# Mutating a nanobody against a DUF6247 family protein

The target was a DUF6247 family protein from Streptomyces phaeochromogenes.

Target sequence: MVAHAAELDPVVPPMPERTPKALREAIAEHTPKLLPDFDEHWKWAIADTFDLGPVPAFVAFWWGEYAIARDSELDAHVHDLEHRAAESTETAEAKALLEEASKIRYRVRELEPGE

Starting nanobody, numbered sequentially along the chain: QVQLVESGGGPVEAGGSLRLSCAASGRTFNIYTMAWFRQAPGKEREFLSVLLSSGVATSIADSVKGRFTMSRDPAKITVYLQMNGLKPEDTAVYYCAAEGWDTEGGLFEESGYGDWGQGTQVTVSS

Modelled complex:
Amino acid sequence: MVAHAAELDPVVPPMPERTPKALREAIAEHTPKLLPDFDEHWKWAIADTFDLGPVPAFVAFWWGEYAIARDSELDAHVHDLEHRAAESTETAEAKALLEEASKIRYRVRELEPGE
Amino acid sequence: QVQLVESGGGPVEAGGSLRLSCAASGRTFNIYTMAWFRQAPGKEREFLSVLLSSGVATSIADSVKGRFTMSRDPAKITVYLQMNGLKPEDTAVYYCAAEGWDTEGGLFEESGYGDWGQGTQVTVSS
Repeated sequence: MVAHAAELDPVVPPMPERTPKALREAIAEHTPKLLPDFDEHWKWAIADTFDLGPVPAFVAFWWGEYAIARDSELDAHVHDLEHRAAESTETAEAKALLEEASKIRYRVRELEPGE
Repeated sequence: QVQLVESGGGPVEAGGSLRLSCAASGRTFNIYTMAWFRQAPGKEREFLSVLLSSGVATSIADSVKGRFTMSRDPAKITVYLQMNGLKPEDTAVYYCAAEGWDTEGGLFEESGYGDWGQGTQVTVSS
């Protein structure tokens, strides 16, 4: 049960179970801005096709997106990297910034439930 | 899987402008990283620009920096490549590509993208 936030230090909510349902519930509770895109992707990739084959990849993708969005400092850092890449006039700098953001996205996909 | 269709290519005079479009099968795909590549005759595909799922876009290749701009429409079903100051060396087939939710690879390489359009020809004359 999530503690009432008004009296607590900011915390990063733990990763949910690796299921579409648990992930959706975590998104709805902690990162609701992701929910419209999550639901649209589920509809397009799984629901409308009547095919469960894509579910593991779907969960892996949204696991990573949630892992960043739930952590306000990490989210701000990734956005900063991407924003600076867009503003850079130097190709090498822009590439390095985007590669760093990509490494973070890859790393968070390795988080386990409860972390 | 996403089906991608490029359009907007054609002949253009040096110094001119074109806007290429890439439409997914009428579906919103704002959750994908999208990129433009090009392939000139006899050359490897060259990465040009990327639009991240966050909506951040940049033109990375030195040969096009400051001249090409990647963007997405408000409905998020079409991405664009605005090409200004075109040169004969920009003559190529231009491809859009989408990072699949099950692909791995760098943002700047063909292997990072799982879905590709058929390409649209751009021919820049002197």

All structures and outcomes described here were predicted by a model, and none was measured in the laboratory.

## Step 1: E99Y

The mutation E99Y, in the nanobody's CDR3, weakened the modelled interaction. The glutamate had made no lasting contact with the target, and the tyrosine variant could not be placed reliably, so the contacts offered no explanation. The starting sequence remained the working design.

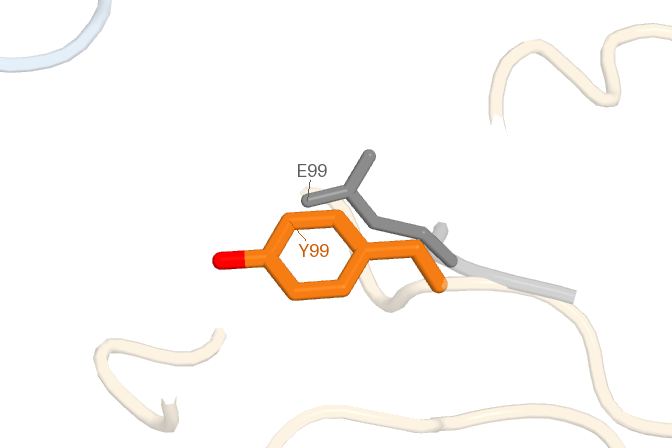
E99Y is overlaid on the earlier pose, with the old side chain gray and the new one orange; target residues, otherwise blue, are too distant to appear. Here and below, any dashes link polar atoms that lie close in one sampled model; the text follows the consensus of the predictions, so the two can differ.

## Step 2: F108P

With F108P, also in CDR3, computed binding went down. The phenylalanine had rested against K95, L98 and E99 on a target helix, whereas the proline variant had no dependable pose. Proline removes the aromatic ring and restricts the backbone, and either change could have been responsible.

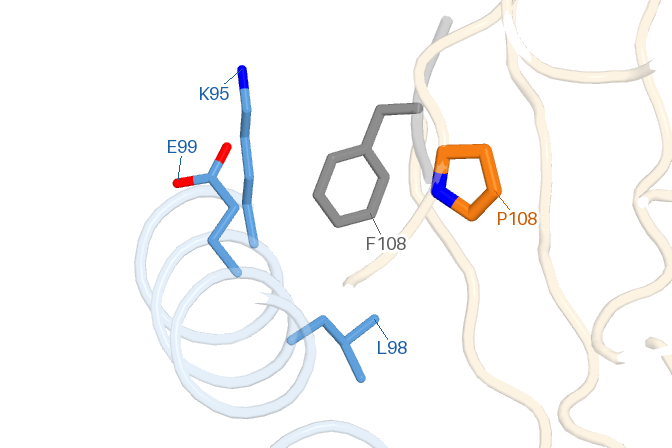
F108P is overlaid on the earlier pose beside target K95, L98 and E99.

## Step 3: L107F

The neighboring mutation L107F was computed to be unfavorable. Leucine had only grazed target L98, and with phenylalanine the nanobody's placement became uncertain. The rigid ring may have fitted poorly against this helix.

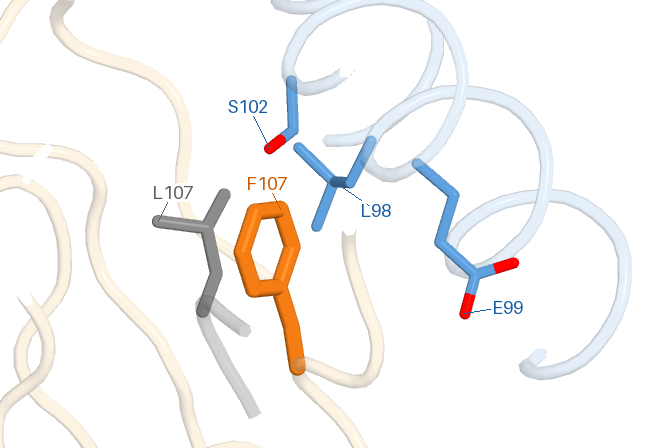
L107F is shown with target L98, E99 and S102.

## Step 4: T58V

The modelled interface improved with T58V in CDR2. Threonine had made only glancing contact with target A85, A86 and L98, while valine packed against them. Valine has nearly the same shape but carries a methyl in place of the hydroxyl, which probably suited this nonpolar patch. Although nanobody K65 lost its hydrogen bond to the backbone of target T89, T58V entered the working design.

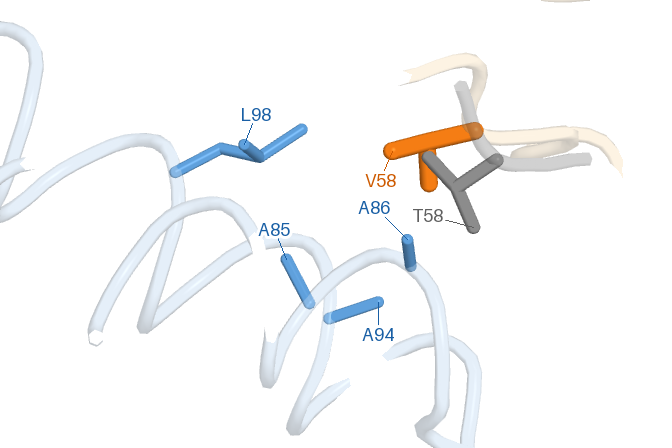
T58V is shown with target A85, A86, A94 and L98.

## Step 5: V58I

Enlarging the same residue by V58I made the nanobody less likely to bind, by the model. Isoleucine met target A85, A86 and L98 just as valine had. Its extra carbon found no new partner and may have crowded the patch, so valine stayed.

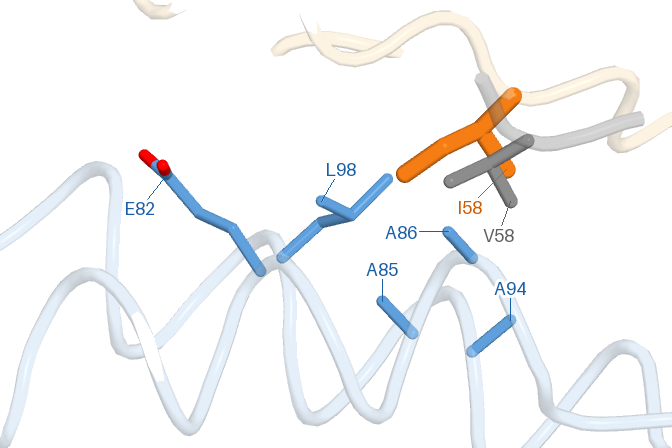
V58I is shown with target E82, A85, A86, A94 and L98.

## Step 6: T33R

In CDR1, T33R lowered computed binding. Neither threonine nor arginine engaged the target consistently. Nanobody I60 gained packing against target A94, but that did not explain the decline, and the mutation was dropped.

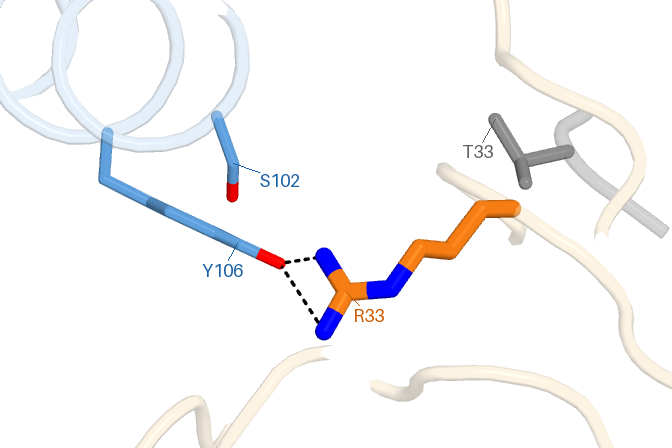
T33R is shown with target S102 and Y106.

## Step 7: S54L

The modelled interface deteriorated with S54L in CDR2. Serine had formed a hydrogen bond to target E82, whereas leucine lay against target F61, W62 and E65 in a shifted pose. Nanobody F29 gained contact with target P54 and A57, and nanobody Y32 with target R109, while nanobody L52 came away from E82. The new packing apparently did not repay the losses at E82.

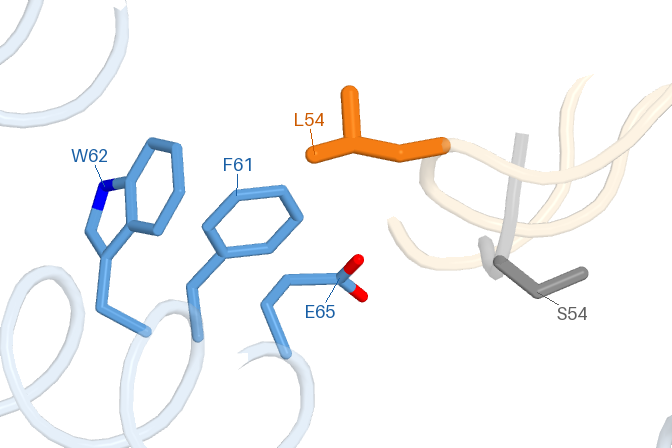
S54L is shown with target F61, W62 and E65, with the earlier nanobody overlaid on the new pose.

## Step 8: S54Y

At the same position, S54Y gave a weaker modelled interaction. Tyrosine formed a hydrogen bond to target D37 and packed against D37, W62 and E65, and nanobody W101 gained a backbone hydrogen bond to target R109. Both replacements had thus found new partners while giving up E82, suggesting that the small serine and its hydrogen bond were worth more. S54 was retained.

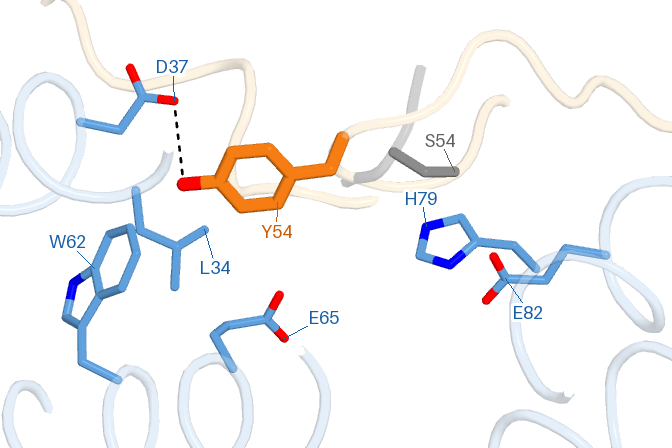
S54Y is shown with target residues including D37, W62, E65 and E82.

## Step 9: L107V

Computed binding fell with L107V. Valine packed against target L98, which leucine had only brushed, so the contacts did not account for the result. Having fared better than both a larger and a smaller nonpolar residue, leucine remained.

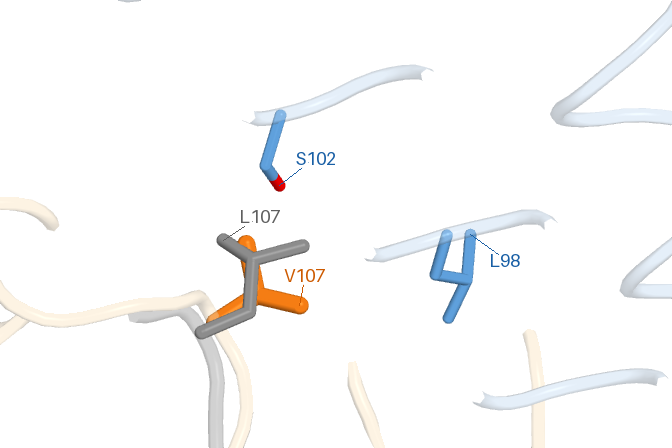
L107V is shown with target L98 and S102.

## Step 10: F108Q

F108Q was computed to be strongly unfavorable. Phenylalanine had covered target K95, L98 and E99, but with glutamine the model found no reliable arrangement of the complex. Together with F108P, this suggested that the site needed a broad nonpolar surface against L98 and the carbon segments of K95 and E99.

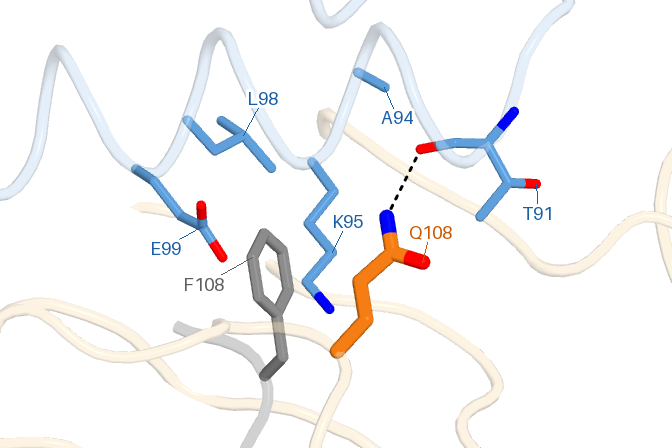
F108Q is shown with target T91, A94, K95, L98 and E99.

## Step 11: W101N

The CDR3 mutation W101N left computed binding essentially unchanged. In the working design, tryptophan lay against target A57 and A60, while asparagine made no persistent contact. The large ring therefore seemed to contribute little in this background. The mutation was not carried forward.

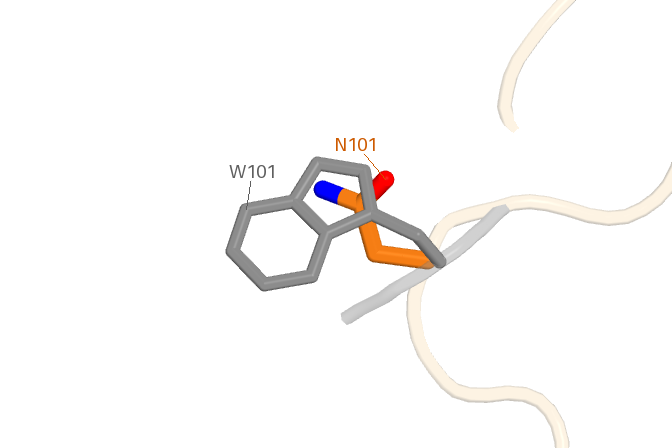
W101N is shown with the earlier nanobody overlaid on the new pose and no target residue near enough to draw.

## Step 12: N30D

With N30D in CDR1, the modelled interaction became much weaker. Asparagine had formed a hydrogen bond to target D37, and the aspartate variant could not be positioned with confidence. A likely cause was that the mutation replaced a hydrogen bond donor with a negative charge beside an acidic residue.

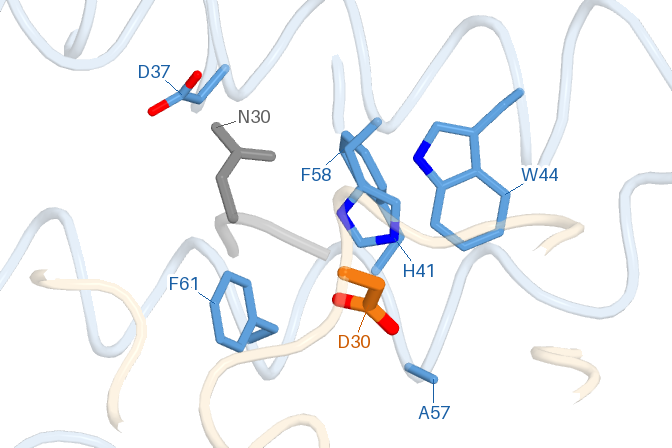
N30D is overlaid on the earlier pose near target residues including D37, H41 and W44.

## Step 13: S53R

S53R in CDR2 made the nanobody more likely to bind, by the model. Serine had scarcely reached target E65, whereas arginine formed a salt bridge with it and packed against both E65 and target F61. The long, positively charged side chain plausibly suited this pairing of an acid and an aromatic ring. S53R joined T58V in the working design.

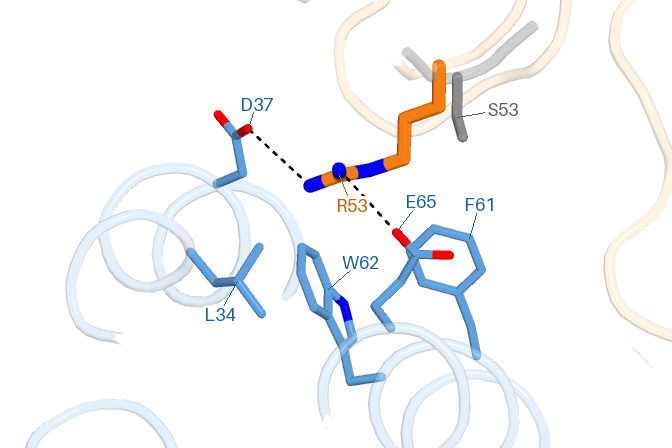
S53R is shown with target L34, D37, F61, W62 and E65.

## Step 14: E99Y

Made in this new background, E99Y strengthened the modelled interaction. Glutamate had still lacked a steady partner on the target, but tyrosine formed a hydrogen bond to target Y106, and nanobody W101 gained packing against target W44. The same mutation had been computed to be unfavorable in step 1. Perhaps T58V, S53R or both had settled the nanobody into a pose where tyrosine could be useful. E99Y was added to the working design.

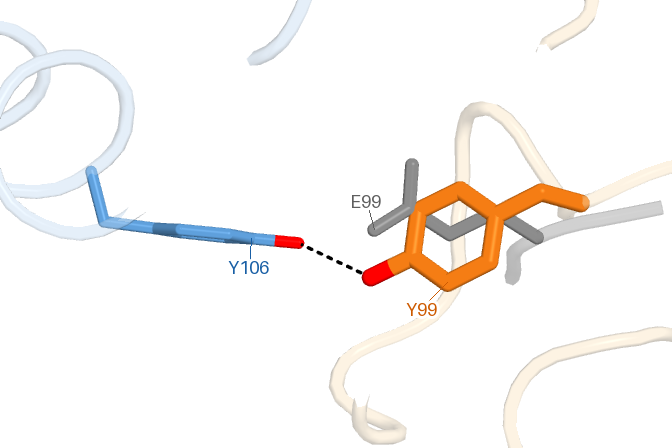
E99Y is shown with target Y106.

## Step 15: N30Y

The modelled interface deteriorated sharply with N30Y. Tyrosine preserved asparagine's hydrogen bond and packing with target D37 and added a hydrogen bond to target E40. Nanobody W101 also gained a backbone hydrogen bond to target R109. However, nanobody I31 lost contact with target W44 and W62, and nanobody Y32 with W44. The bulky ring probably disturbed its CDR1 neighbors, and N30 was kept.

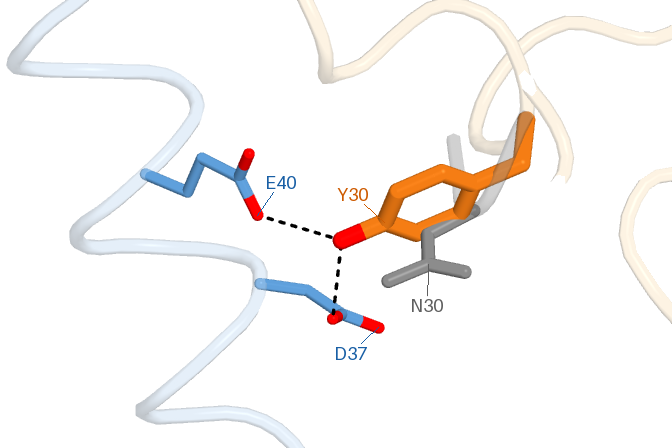
N30Y is shown with target D37 and E40.

## Step 16: V58M

V58M reduced computed binding. Like valine, methionine packed against target A85, A86 and L98, but the hydrogen bond from nanobody S54 to target E82 disappeared. The longer side chain may have nudged CDR2 out of position.

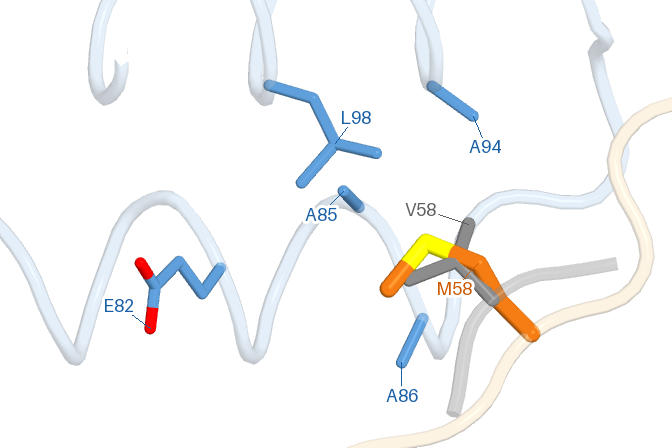
V58M is shown with target E82, A85, A86, A94 and L98.

## Step 17: V58T

Restoring the original residue through V58T was computed to be unfavorable. Threonine packed only against target A86, giving up valine's packing with A85 and L98. This agreed with step 4 and supported the inference that the patch preferred a compact nonpolar residue. Valine remained.

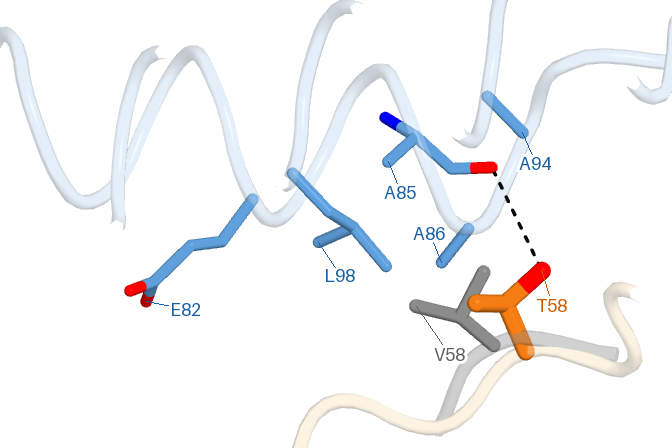
V58T is shown with target E82, A85, A86, A94 and L98.

## The design with S53R, T58V and E99Y

The best design overall carried S53R, T58V and E99Y. Its modelled interaction was far stronger than that of the starting nanobody, and its interface was predicted with confidence.

Final sequence: QVQLVESGGGPVEAGGSLRLSCAASGRTFNIYTMAWFRQAPGKEREFLSVLLRSGVAVSIADSVKGRFTMSRDPAKITVYLQMNGLKPEDTAVYYCAAYGWDTEGGLFEESGYGDWGQGTQVTVSS

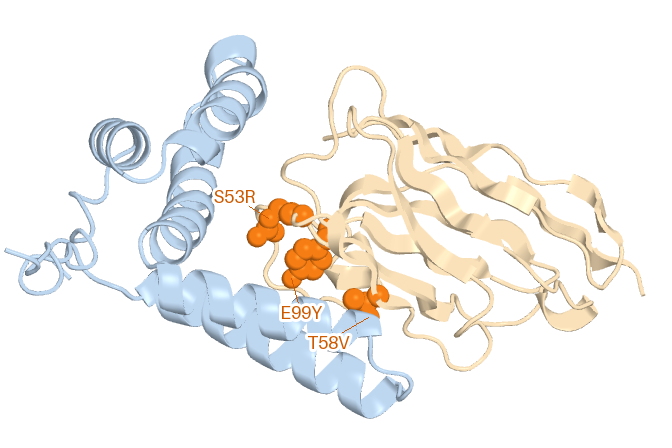
The final complex is shown with the target pale blue, the nanobody pale orange and the side chains from S53R, T58V and E99Y as orange spheres.

## What the predictions favored

Against the target surface around L98, the predictions favored nonpolar side chains of particular sizes. Nanobody position 58 did best with valine, ahead of polar threonine and the larger isoleucine and methionine. Position 108 favored phenylalanine over proline and especially glutamine, and position 107 favored leucine.

The target's acidic residues were best met by hydrogen bond donors of suitable reach: nanobody N30 for D37, S54 for E82, and the positively charged R53 for E65, even though R53 lay near the like charge of target R105.

Nanobody R27, I31, Y32 and W101 together covered the target's aromatic surface of H41, W44, F58, F61 and W62, although W101 had appeared dispensable in an earlier background. Nanobody Y99 bonded to target Y106, but was favored only once R53 and V58 were present. Framework residues I60, D62 and K65 contacted the target around S88 to T91 and were never varied.

The predictions argued against an acidic or bulky residue at nanobody position 30, arginine at 33 and large residues at 54. They also disfavored new contacts gained at the cost of the hydrogen bond to target E82 or of CDR1's packing against target W44 and W62.